User: The target is a putative peptidyl-prolyl cis-trans isomerase from Staphylococcus epidermidis. What site does this 92-residue minibinder cover?

Target: MTNYPQLNKEIQDNEIKVVMHTNKGDMTFKLFPDIAPKTVENFVTHSKNGYYDGVTFHRVINDFMVQGGDPTATGMGGESIYGSAFEDEFSLEAFNLYGALSMANAGPNTNGSQFFIVQMKEVPENMLSQLADGGWPQPIVEAYGEKGGTPWLDQKHTVFGQLIEGESTLEDIANTKVGAQDKPVYDVVIESIDVEE

Starting binder: LSKEAISLLKQVASILRYGEPEDVPEDLRKLLKERGAEDIFVIENKKGKVFAFFDFEGKMFLVYANVLEPKREVRASPVTKSDEDIQEAVDQ

Advisor: The binder's strands and loops face a hydrophobic patch formed by target I61, F64, M120, M127 and W152, flanked by the target's charged R59, D63, K156 and D182. All structures and outcomes here are computed predictions, untested by experiment. Each round is compared with the reference, the best design so far.

User: What do R75K and K81P do together?

Advisor: Predicted affinity hardly moves, so the start remains the reference. On binder strand 4, lysine keeps the salt bridge to target D182 but loses arginine's hydrogen bond to the target's G179 backbone. The loop proline rests against target G75 and M76, where K81 only grazed the surface.

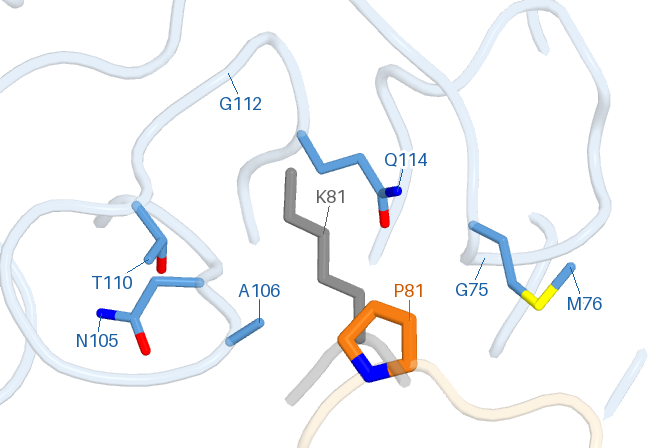
K81P near target G75, M76 and A106, with the old side chain gray, the new one orange and target residues blue. Only one of the repeated predictions is pictured each time, with dashes for its possible hydrogen bonds; the text goes by what most predictions agree on, which may be fewer bonds.

User: What about K46R with F53L?

Advisor: This pair is predicted to bind far more weakly and is dropped. Binder loop residue K46 contacted target E122, while F53 on strand 2 lay against target F64 and W152. The variant cannot be placed reliably, so its contacts are unknown. Leucine may be too small to span those aromatic rings, but neither substitution is tested alone.

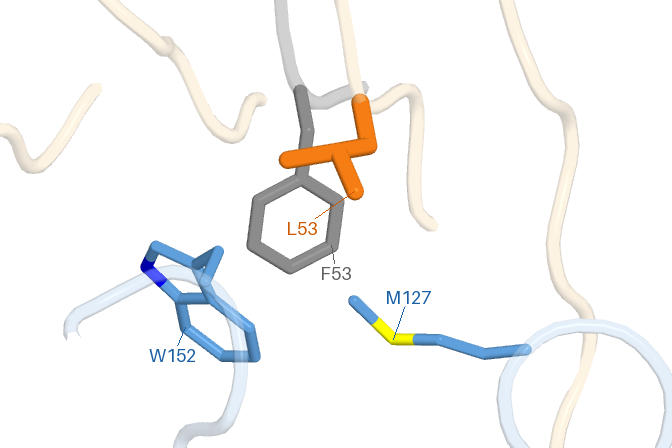
F53L near target M127 and W152, with the old binder laid onto the new pose.

User: And F41H, on strand 1?

Advisor: It ranks slightly better and becomes the reference. Phenylalanine touched target W152, and histidine keeps that contact while also reaching target M127. The smaller, more polar ring may fit this edge of the patch a little better.

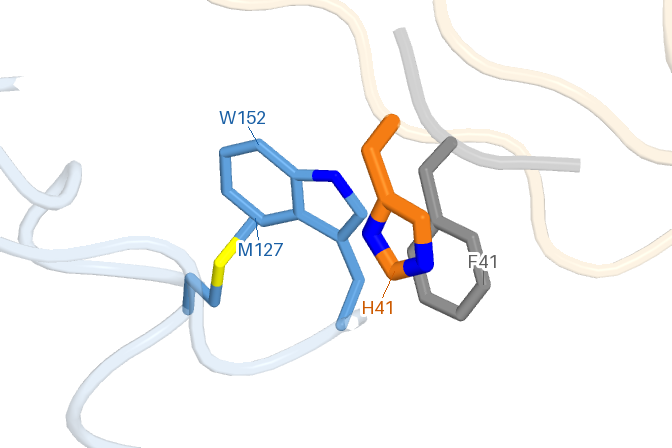
F41H beside target M127 and W152.

User: How do I43H and S77Q fare?

Advisor: They bring a large predicted loss and are discarded. On binder strand 1, histidine retains isoleucine's contacts with target M120 and P124 but loses W152. On strand 4, glutamine keeps the hydrogen bond to target R59 and adds one to D182. Binder K49 also loses its salt bridge to target D63. A polar ring may suit the hydrophobic surroundings of position 43 poorly, though either substitution could be responsible.

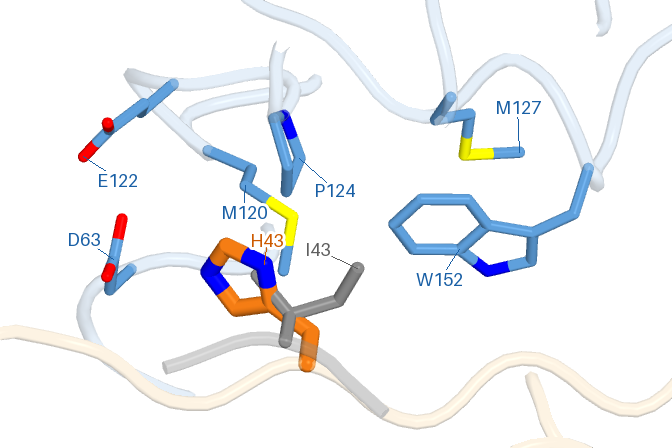
I43H among target M120, P124, M127 and W152.

User: What happens with T80M?

Advisor: It scores about level with the reference and is not kept. The binder's loop threonine touched target A106. Methionine instead lies against target A104, F116 and H157, with a backbone hydrogen bond to Q67. Binder K81 loses its backbone bond to target N105, which may offset the added packing.

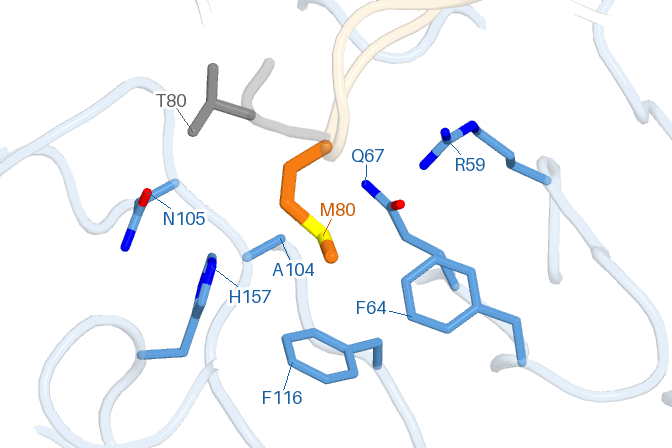
T80M near target Q67, A104, F116 and H157.

User: And H41Y together with R75K?

Advisor: The ranking is essentially unchanged, and the reference stays. Tyrosine meets target M127 and W152 as histidine did, suggesting that different rings fit there. Lysine again holds the salt bridge to target D182 while giving up the bond to G179.

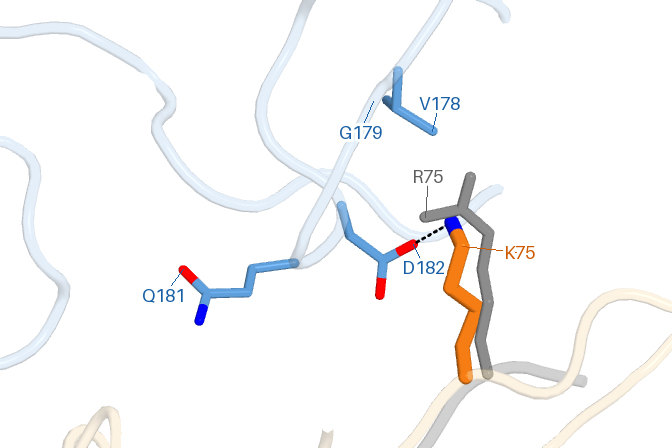
R75K near target V178, G179, Q181 and D182.

User: What does L68G do?

Advisor: Predicted affinity stays about the same, so leucine remains. Neither residue at this binder loop position makes lasting contact with the target.

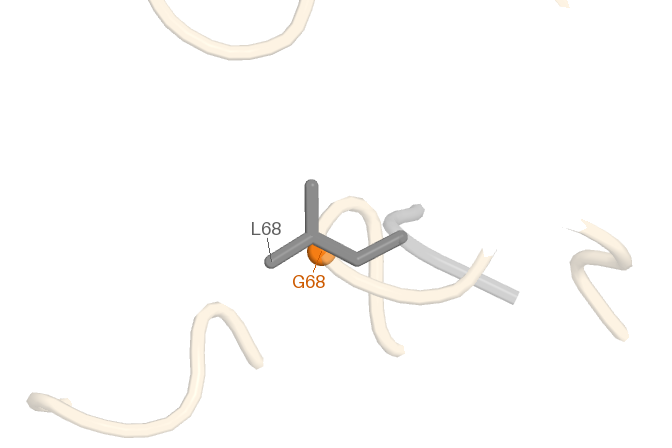
L68G, with no target residue close enough to draw.

User: How about S77D?

Advisor: There is no clear predicted gain or loss, and serine stays. Its hydrogen bond to target R59 becomes a salt bridge, but the aspartate also sits near the negative target D182, and binder P78 loses its backbone bond to R59. Attraction and these costs may cancel.

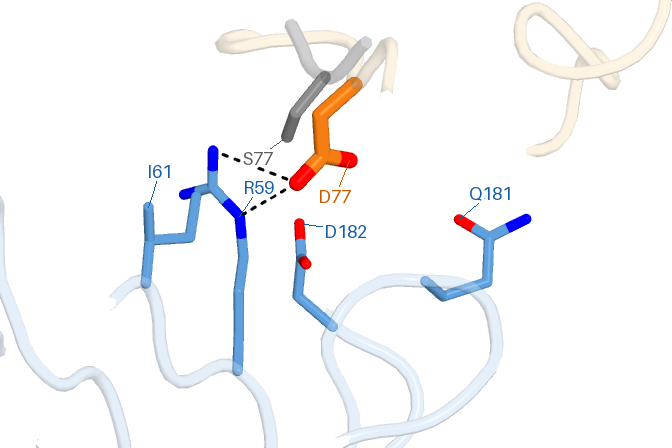
S77D near target R59 and D182.

User: What comes of K46S with P78Y?

Advisor: The pair is predicted to bind more tightly and joins H41 in the new reference. Binder K46 only brushed target E122, whereas serine hydrogen-bonds to it through both backbone and side chain. On strand 4, tyrosine keeps proline's backbone bond to target R59, and neighbouring binder V79 gains one too. A short polar side chain at 46 or a freer backbone at 78 could help, but their effects cannot be separated.

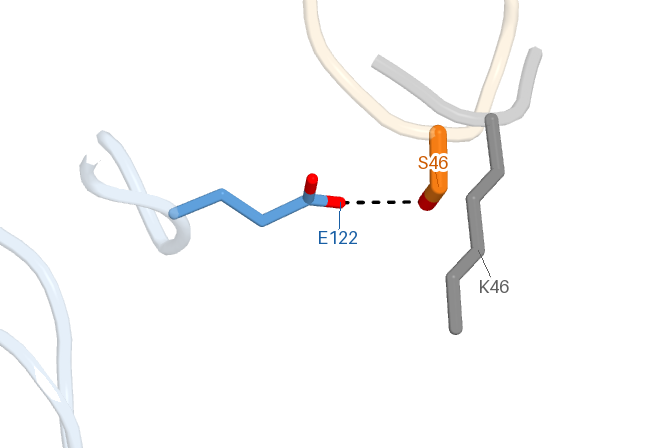
K46S beside target E122.

User: And Y64M, on strand 3?

Advisor: It ranks alongside the reference and is not adopted. Methionine preserves the contact with target I61 but lacks the hydroxyl that bonded to target D182. That bond appears dispensable here.

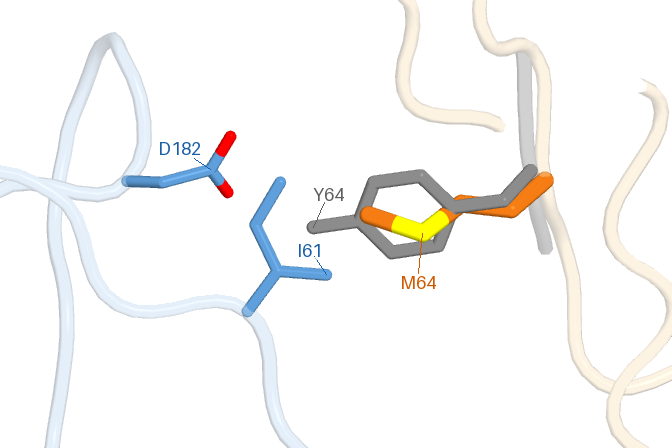
Y64M beside target I61 and D182.

User: What does K81P do on its own?

Advisor: It makes little predicted difference, so lysine stays. Binder K81 now lies along target A104, N105, A106 and Q114, bonding backbone to backbone with N105. Proline, which has no amide hydrogen, loses that bond and settles against target G75, M76 and A106, apparently an even trade.

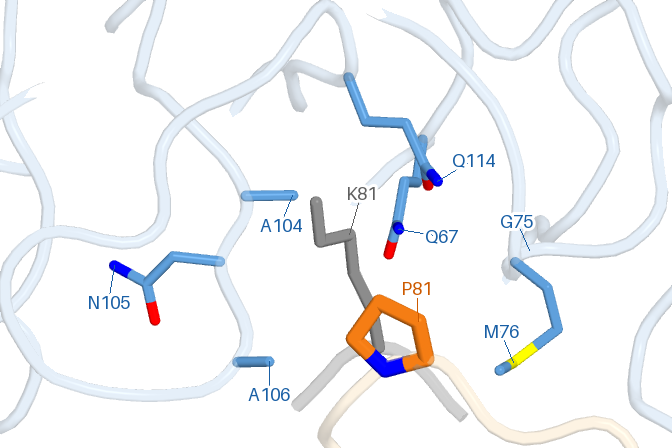
K81P among target G75, M76, N105 and A106.

User: How does D83N compare?

Advisor: It scores about the same and is left out. Both side chains touch target M76 from a binder loop, so the negative charge seems unimportant there.

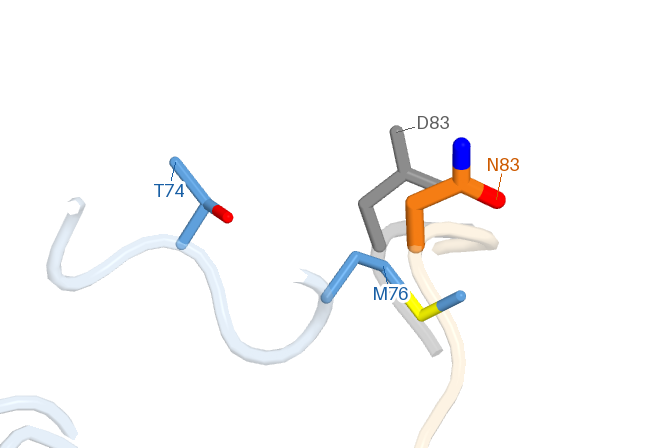
D83N near target T74 and M76.

User: What about K47R and K49H?

Advisor: Predicted affinity holds steady, and both lysines stay. In the binder loop, arginine keeps the salt bridge to target D63 and remains near the like-charged target K121. On strand 2, histidine replaces a salt bridge to D63 with a hydrogen bond and loses the bond to the target's N62 backbone. This acidic spot seems to accept varied polar partners.

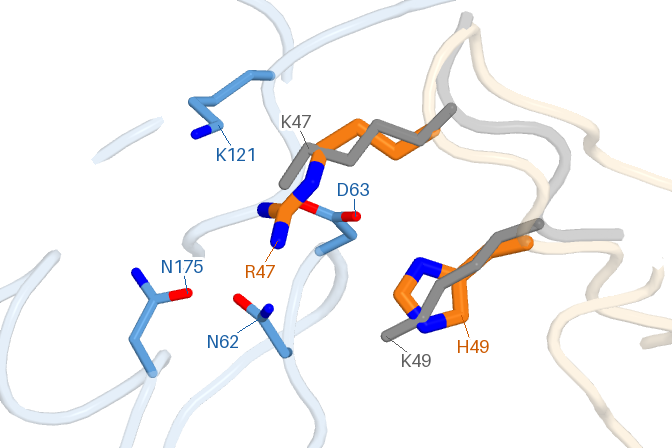
K47R and K49H near target N62, D63 and K121.

User: And F51R, on strand 2?

Advisor: Predicted affinity falls, so phenylalanine is retained. Its ring lay against target D63, F64 and M120. Arginine forms a salt bridge with D63 and still touches M120, but leaves F64. The binder also shifts, and its S46 loses the bonds to target E122. The new charge pairing probably cannot replace a ring's fit on this hydrophobic surface.

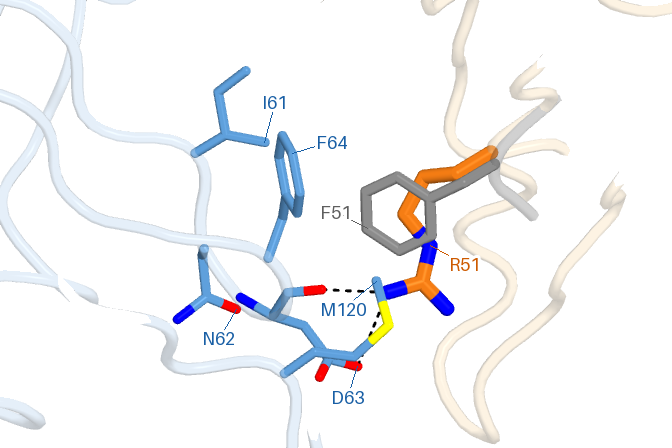
F51R among target D63, F64 and M120.

User: What is the effect of I43F?

Advisor: It ranks about equal, and isoleucine stays. Phenylalanine keeps contact with target M120, P124 and W152, though not M127. There seems to be room for a ring, so bulk alone is unlikely to explain the round containing I43H.

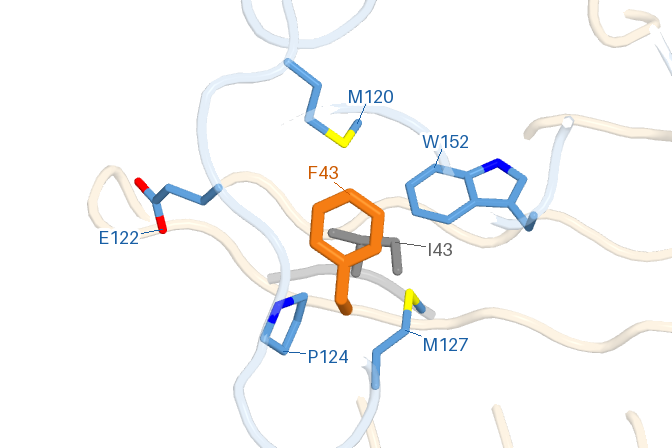
I43F among target M120, P124, M127 and W152.

User: How does M60E, on strand 3, fare?

Advisor: It scores slightly above the reference and replaces it. Methionine had no persistent target contact, while glutamate forms a salt bridge with target K156 and a hydrogen bond to H157. Binder D55 also pairs with K156. Matching that positive charge plausibly explains the small predicted gain, although contacts around binder T80 and K81 rearrange too.

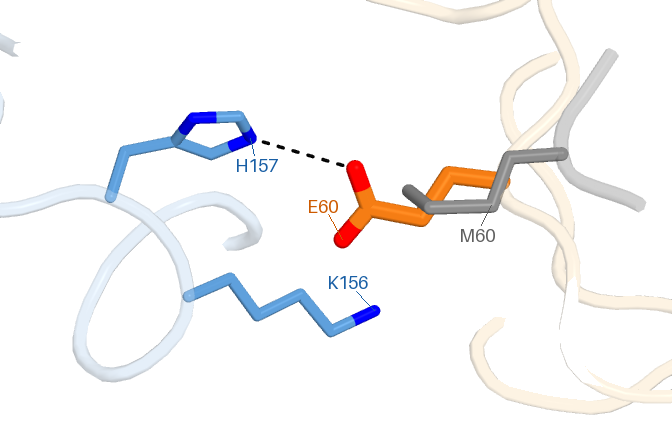
M60E beside target K156 and H157.

User: And D39A with H41F?

Advisor: The predicted outcome is about even, so neither is kept. Alanine removes a binder loop's salt bridge to target K156, perhaps tolerated because binder D55 and E60 still pair with it. Phenylalanine now touches both target M127 and W152, so reaching M127 is not unique to histidine, and the contacts do not fully explain histidine's earlier slight edge.

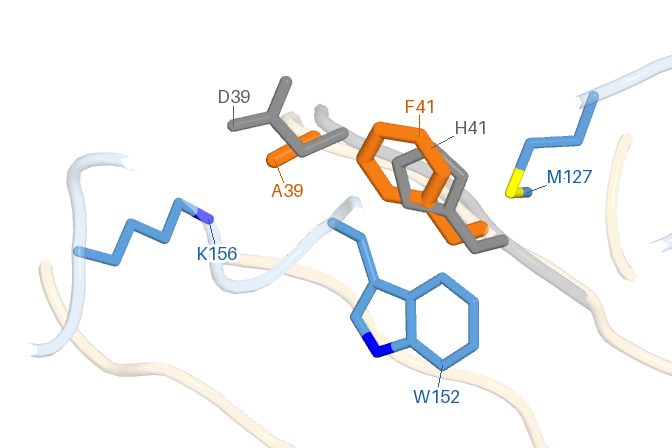
H41F and D39A near target M127, W152 and K156.

User: Which design ranks best overall?

Advisor: The one carrying F41H, K46S, M60E and P78Y. It ranks far better than the start, and its interface is predicted with confidence.

Its sequence: LSKEAISLLKQVASILRYGEPEDVPEDLRKLLKERGAEDIHVIENSKGKVFAFFDFEGKEFLVYANVLEPKREVRASYVTKSDEDIQEAVDQ

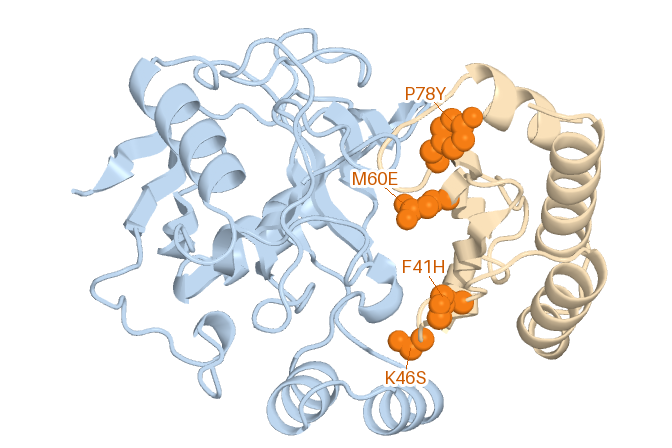
The final complex, with the target pale blue, the binder pale orange and side chains that differ from the start as orange spheres.

User: So what does this target want from a binder?

Advisor: The predictions favor a hydrophobic centre, with binder I43, F51, F53 and L62 covering target F64, M120 and W152. Binder position 43 accepts isoleucine or phenylalanine, and position 41 accepts several rings, with at most a slight preference for histidine.

Around that centre, they favor complementary charges: acidic side chains facing target K156, notably at binder position 60, basic or hydrogen-bonding ones at 47 and 49 facing target D63, and arginine or lysine at 75 facing target D182. Binder residues 77 to 80 supply hydrogen bonds to target R59 and Q67, mostly through the backbone. Binder S46 and Y78 are favored as a pair, although the S46 bonds to target E122 do not persist in the final model.

The predictions argue against arginine at binder position 51. Less certainly, since they come from paired substitutions, they warn against shrinking F53 or making position 43 polar. Extra contacts from the binder loop around 80 to 83 bring little predicted benefit by themselves, and a new salt bridge looks most useful where it avoids nearby like charges and leaves the hydrophobic centre intact.